Q: How can a helical minibinder grip a site where exposed aromatics and methionines lie among arginines and lysines? The target is the DNA mismatch endonuclease Vsr from Burkholderiales.

Target: MADIVSPSARSAMMSKIRSGNTAPELTVRKLLFARGIRYQLHRKDLPGKPDLVFPRFKAVILIHGCFWHMHGNGCYLSKRPSSNTEFWDTKLGKNKERDKRVVEQLLSMGWRVCTVWECAVRAKKPEQLAGLVDIIYSWLHSDEQQFETEAVQKGSK

Starting binder: GVEAVRELIYAHRQALAKMLEAEAEGPEAYREMRRDYDEETVRHMLAWLESIDPADYPELADRLEETRELLRIMIERMRARAAAQ

In silico complex, binder last:
Amino acid sequence: MADIVSPSARSAMMSKIRSGNTAPELTVRKLLFARGIRYQLHRKDLPGKPDLVFPRFKAVILIHGCFWHMHGNGCYLSKRPSSNTEFWDTKLGKNKERDKRVVEQLLSMGWRVCTVWECAVRAKKPEQLAGLVDIIYSWLHSDEQQFETEAVQKGSK
Amino acid sequence: GVEAVRELIYAHRQALAKMLEAEAEGPEAYREMRRDYDEETVRHMLAWLESIDPADYPELADRLEETRELLRIMIERMRARAAAQ
Repeated sequence: MADIVSPSARSAMMSKIRSGNTAPELTVRKLLFARGIRYQLHRKDLPGKPDLVFPRFKAVILIHGCFWHMHGNGCYLSKRPSSNTEFWDTKLGKNKERDKRVVEQLLSMGWRVCTVWECAVRAKKPEQLAGLVDIIYSWLHSDEQQFETEAVQKGSK
Repeated sequence: GVEAVRELIYAHRQALAKMLEAEAEGPEAYREMRRDYDEETVRHMLAWLESIDPADYPELADRLEETRELLRIMIERMRARAAAQ
């Protein structure tokens, strides 16, 4: 299939986007890899195309942007626009319903599901990230079916 | 405040990254991406950033305008793909 945008133009755009900002999934991948945990990326055969797949543990990790997936619960990254509120309420509500269906589908296929919210990763000190990885590591080795990181309040980080 | 705008720019840039990754992956990934980021949604994203006065946030002004331009380019690419079908 022909790509209507040159690879170099796309690469230049991506470089601008990533300047000074590490993707949350890359941060989590690096930390788990350093702990000796191996994973597969972006399996297309699974609902929701989870960010990380661990066949050995029959587990997946979904990494969610707090705005686009409506983290809520006072999360400092879960801001709502002050204009076009009907559009955004509908749009983000549909995303939340789809996220629920994805988790249900993964569980029905026998996969355990961990949700890591962006606020648990963004702008964290190394010891905080080590703590997060410890929690994920423990969950991977457990028999718990689901886990989800807590919302970070603006004043608590 | 300035932190809220910084996080909004970041969120928009993360969405742009997902759009570009889907383009590179191929037509199936592109169609799936368009369920989250159809043209109407990207226009609303742009309008949200355009509602912010760069003069109120001088340290973010360059990033804000860059992000707006990337969204405009993405809208043009979406229109071009739609016209080719």

A: It must cover greasy surfaces while accommodating nearby charges. All structures and outcomes here are predictions, with no binding measurements behind them. Each round alters the template, the best binder so far. Changed residues are the binder's, and their contact partners are the target's.

Q: Round one is E23D/D38T. E23 in helix 1 pairs with R10, and loop residue D38 grazes K91. Is predicted binding tighter?

A: No, less tight. D23 keeps the salt bridge and hydrogen-bonds to I4's backbone but approaches D3, which may repel it. T38 has no steady partner, and neighbouring binder residues lose hydrogen bonds to K91.

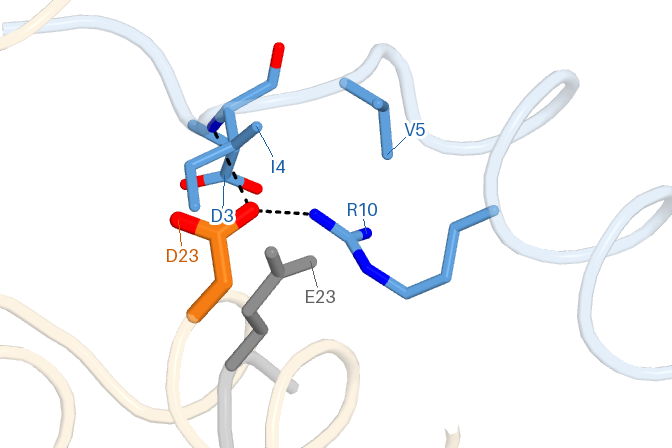
E23D, old side chain gray and new orange, with target D3, I4, V5 and R10 in blue. Only one of the repeated predictions is pictured each time, with dashes for its possible hydrogen bonds; a bond that most other predictions lack is treated as absent in the text.

Q: R35 in helix 2 bonds to K91 through its backbone, and I73 in helix 4 lies against M13. What is the verdict on R35W/I73L?

A: The same predicted binding. Both contacts survive, plausibly because one needs no side chain and leucine is as greasy as isoleucine.

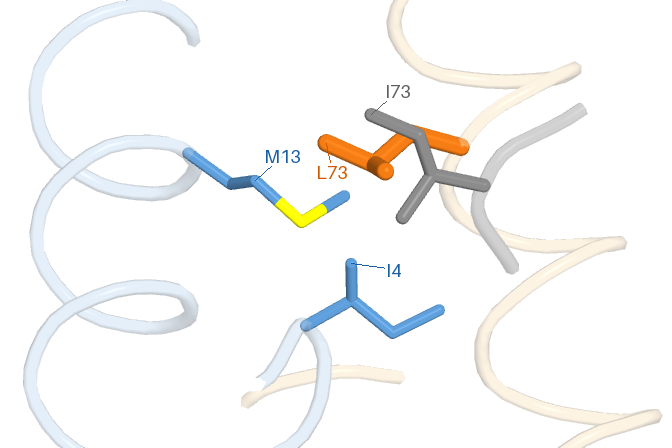
I73L with target I4 and M13.

Q: E7 in helix 1 touches Y76 and L77 and pairs with R122; R77 in helix 4 meets V5, near R10. Does E7R/R77I leave binding unchanged?

A: No, predicted binding goes down. Both keep their packing, but the R122 salt bridge disappears, a likely cost of reversing the charge.

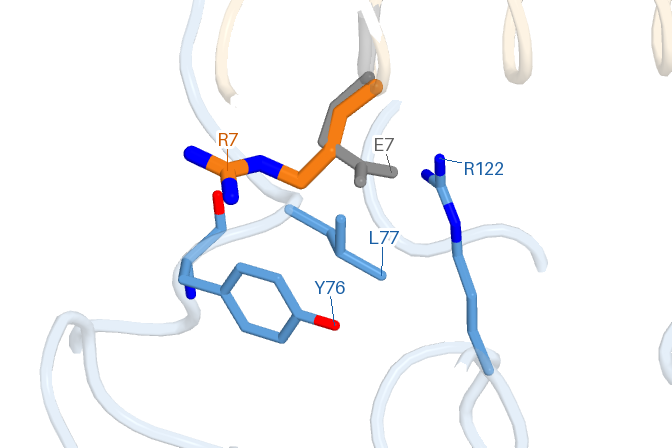
E7R with target Y76, L77 and R122.

Q: W48 in helix 3 contacts F67, R80, P81 and W88; R81 in helix 4 contacts I4. Does W48Y/R81L compromise binding?

A: No, it's a predicted improvement, and becomes the template. Y48 keeps all but R80, and L81 rests on V5. Leucine may suit that nonpolar spot, though either change could be responsible.

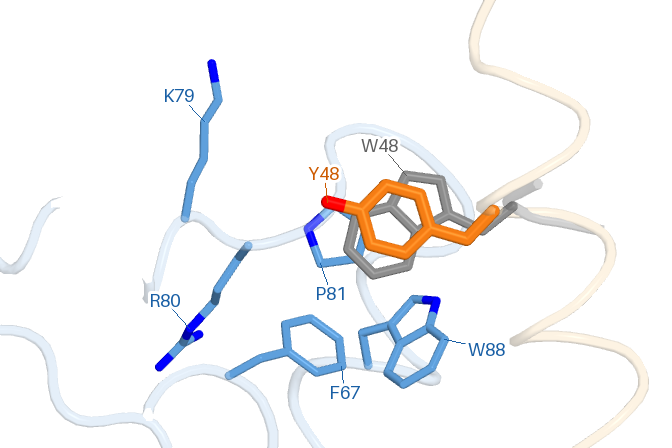
W48Y with target F67, R80, P81 and W88.

Q: E7 pairs with R122, while R77 touches I4, V5 and M13 and bonds to I4's backbone. Does E7Q/R77Y bind more tightly?

A: No, just as tightly in the prediction. Q7 hydrogen-bonds to R122 and Y77 covers I4 and V5, apparently adequate substitutes.

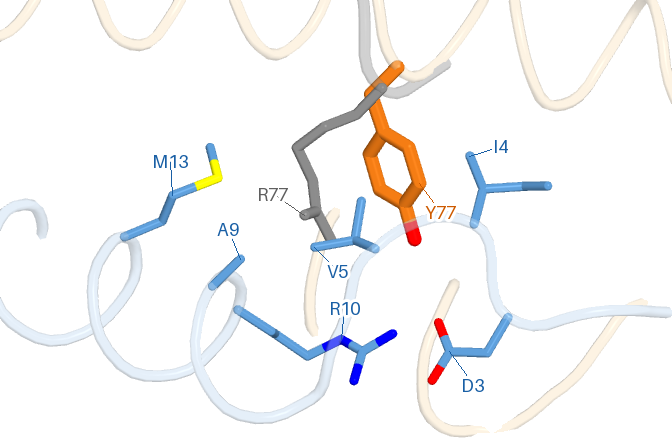
R77Y with target I4, V5, R10 and M13.

Q: E23 forms a salt bridge with R10, as does E32 in helix 2 with K49. Is E23D/E32W tighter, looser or the same?

A: Looser, as modelled. W32 touches K49 without pairing charges. D23 keeps R10 and gains backbone bonds but again nears D3, making repulsion a recurring suspect.

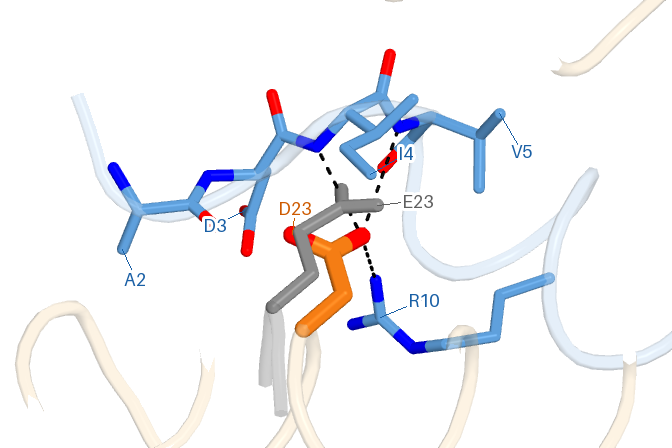
E23D with target D3, I4, V5 and R10.

Q: E25 in helix 1 pairs with K44, and E66 in helix 4 brushes K16. Does E25Q/E66L leave binding unchanged?

A: Yes, predicted binding holds. Q25 releases K44 while L66 leans on K16, so that bridge seems dispensable or compensated.

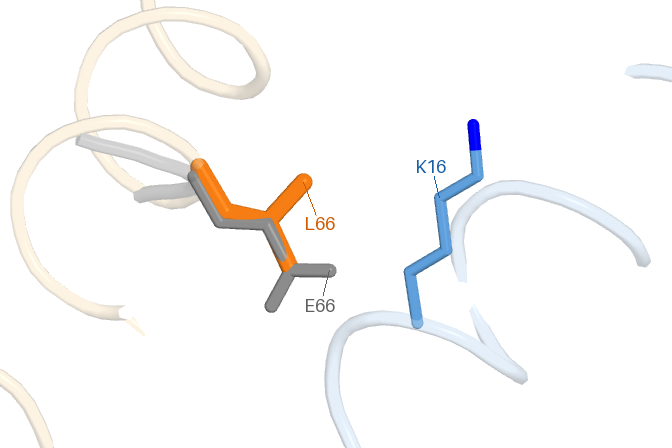
E66L with target K16.

Q: A47 in helix 3 scarcely reaches N84, and I73 touches I4 and M13. Does A47Q/I73L compromise binding?

A: No, it is predicted to match the template. L73 keeps both partners. Q47 hydrogen-bonds to N84, perhaps merely replacing a bond to water.

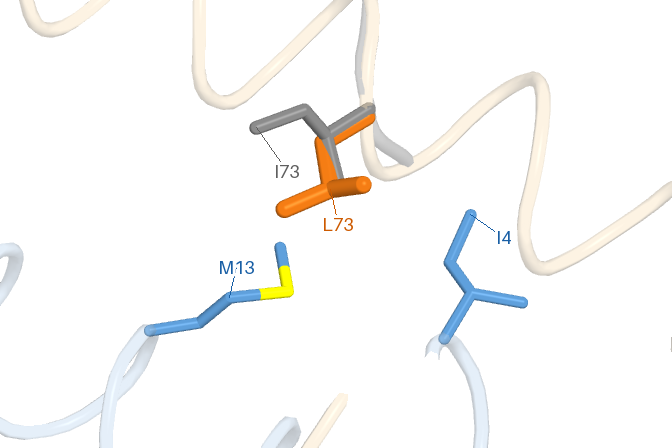
I73L with target I4 and M13.

Q: Y48 sits against F67, P81 and W88, and E76 in helix 4 against I4. Does Y48L/E76A bind more tightly?

A: No, computed binding is similar. L48 retains P81 and W88, while A76 hardly reaches I4. Position 48 apparently needs no ring.

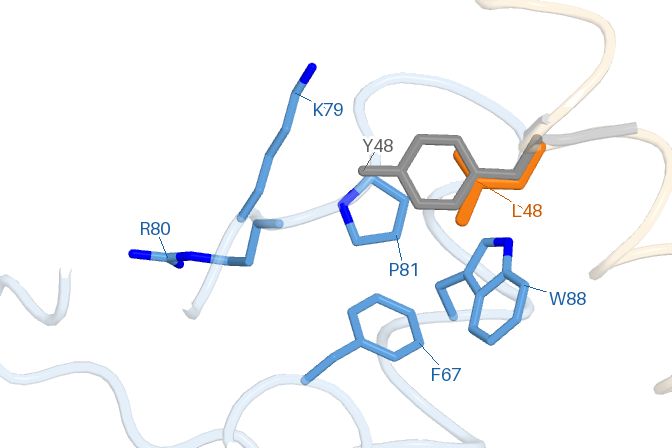
Y48L with target F67, P81 and W88.

Q: E21 in helix 1 touches M14 and pairs with R18; E76 touches I4. What is the verdict on E21V/E76D?

A: The same, by prediction. Both shorter residues only skim those partners, suggesting that these contacts contribute little.

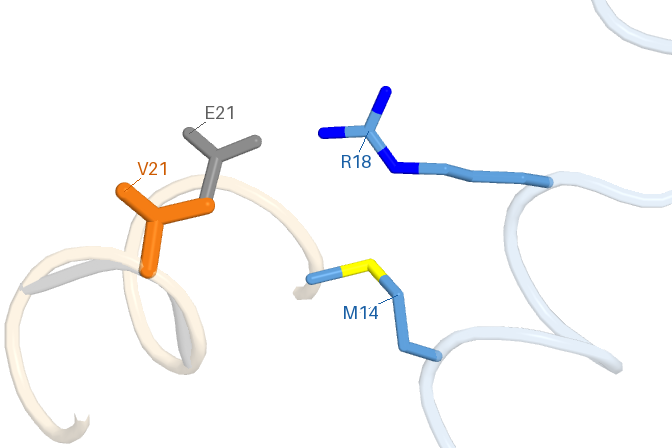
E21V with target M14 and R18.

Q: L8 in helix 1 meets F67, and E25 pairs with K44. Does L8F/E25W leave binding unchanged?

A: Yes, as computed. F8 adds P81, W25 loses K44, and the binder shifts position. Gains and losses may cancel.

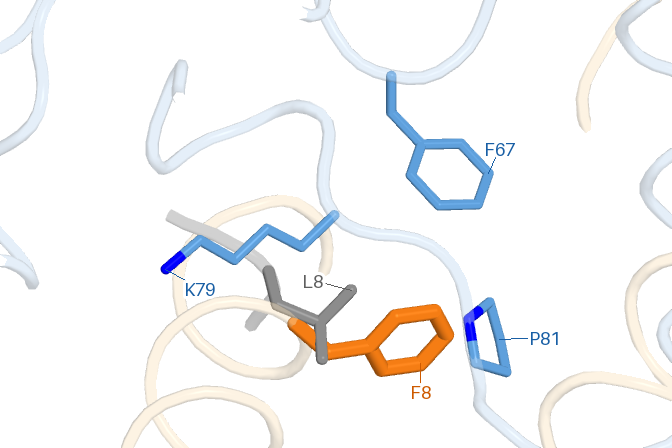
L8F with target F67, K79 and P81.

Q: In helix 4, M74 grazes M13 and L81 rests on V5. Does M74P/L81V compromise binding?

A: Yes, predicted binding suffers. Neither new residue holds a steady contact. Proline may distort the helix, and valine may be too short.

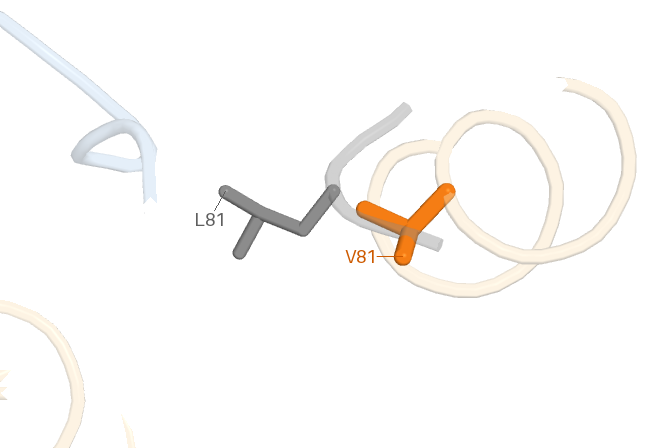
L81V, with the old binder overlaid on the new pose and no target residue close enough to draw.

Q: E21 contacts M14 and R18; T41 in helix 3 touches F87 and hydrogen-bonds to K91. Does E21L/T41V bind more tightly?

A: No, just as tightly in the model. L21 stays against M14, and V41 against F87 and K91. The lost polar bonds appear expendable.

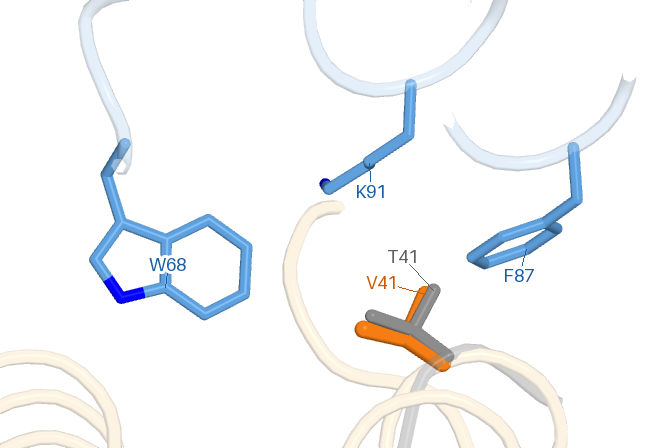
T41V with target W68, F87 and K91.

Q: H12 in helix 1 only brushes F67 and W68; R63 in helix 4 bonds to S19's backbone. Is H12F/R63I tighter, looser or the same?

A: Tighter, by prediction, so it becomes the template. F12 nestles against F67, W68 and W88, while I63 has no steady partner. Filling that aromatic cluster is the likely reason, although the two changes are never separated.

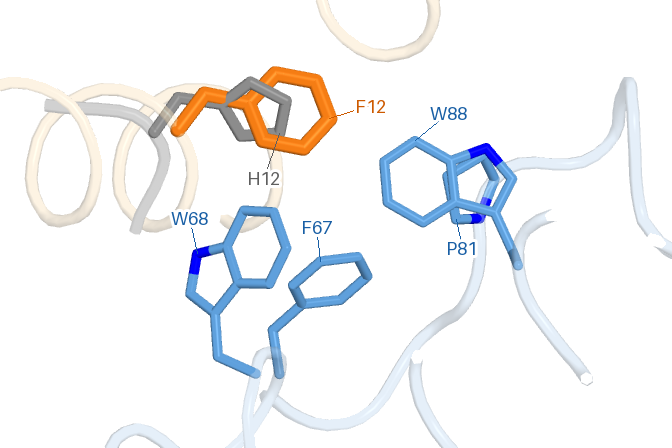
H12F with target F67, W68, P81 and W88.

Q: E21 now skims M14 and R18, while R77 bonds to I4's backbone and touches I4, V5, R10 and M13. Does E21F/R77Q leave binding unchanged?

A: No, expected binding goes down. F21 meets M14; Q77 touches V5 and A9 and bonds to S6's backbone. Losing I4 may matter, since the tolerated tyrosine keeps it, but F21 could also be responsible.

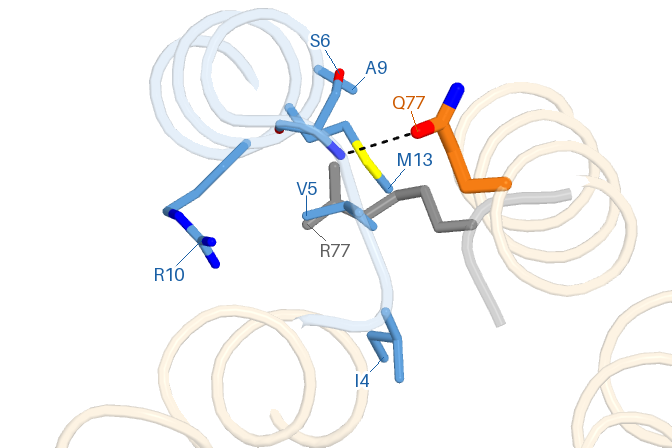
R77Q with target I4, V5, S6 and A9.

Q: H44 in helix 3 lies against N84, F87 and W88, and R77 spans I4, V5, R10 and M13. Does H44W/R77Y compromise binding?

A: Yes, severely in the prediction. W44 keeps the same partners, and Y77 only I4 and V5. Since R77Y is tolerated alongside E7Q on an earlier template, tryptophan's bulk is suspect, but the contacts don't explain so large a drop.

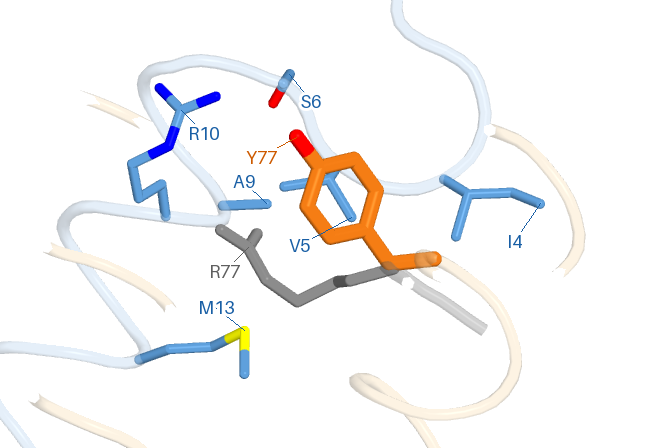
R77Y with target I4, V5, R10 and M13.

Q: A11 in helix 1 touches F67 and makes a backbone hydrogen bond with W68; L70 in helix 4 meets M13. Does A11L/L70V bind more tightly?

A: No, far less tightly, as modelled. V70 keeps M13 and adds I17. L11 keeps F67 but loses the hydrogen bond, and binder F12 loses W68 and W88. Leucine probably wedges the helix away from the cluster.

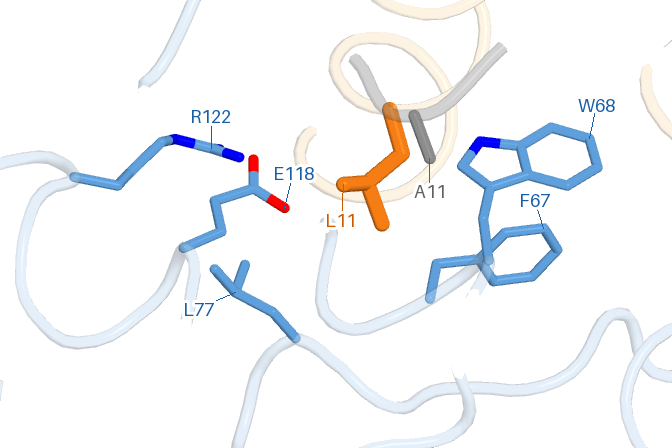
A11L with target F67, W68 and L77.

Q: Which design comes out best?

A: The one carrying H12F/W48Y/R63I/R81L, predicted to bind far better than the start, with a confidently modelled interface.

Final binder: GVEAVRELIYAFRQALAKMLEAEAEGPEAYREMRRDYDEETVRHMLAYLESIDPADYPELADILEETRELLRIMIERMRALAAAQ

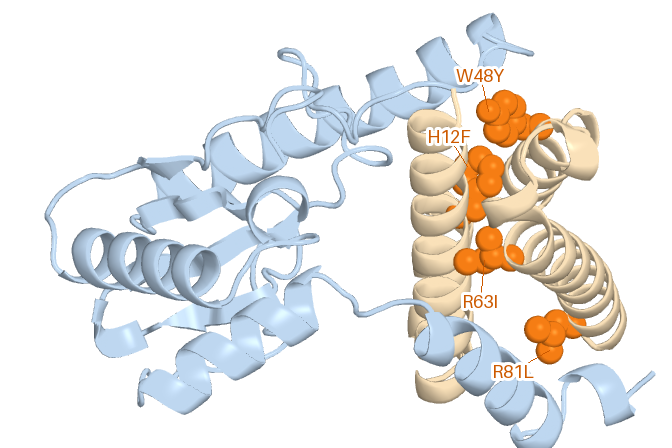
The final complex, target pale blue and binder pale orange, with side chains that differ from the start as orange spheres.

Q: What does this target want from a binder?

A: The predictions favor nonpolar cover for two patches. Around target F67, W68, P81 and W88, they favor binder F12 beside a small A11, supported by L8, H44, M45 and tyrosine or leucine at 48. Along target I4, V5, M13 and M14, they favor binder L20, L70, I73 and L81, with a large side chain such as arginine at 77.

At the edges, they favor glutamate or glutamine at binder position 7 and glutamate at 23, whereas 25 and 76 are permissive. With the caution that every change comes paired, they argue against bulk at binder positions 11 and 44, arginine at 7, aspartate at 23 and proline within helix 4.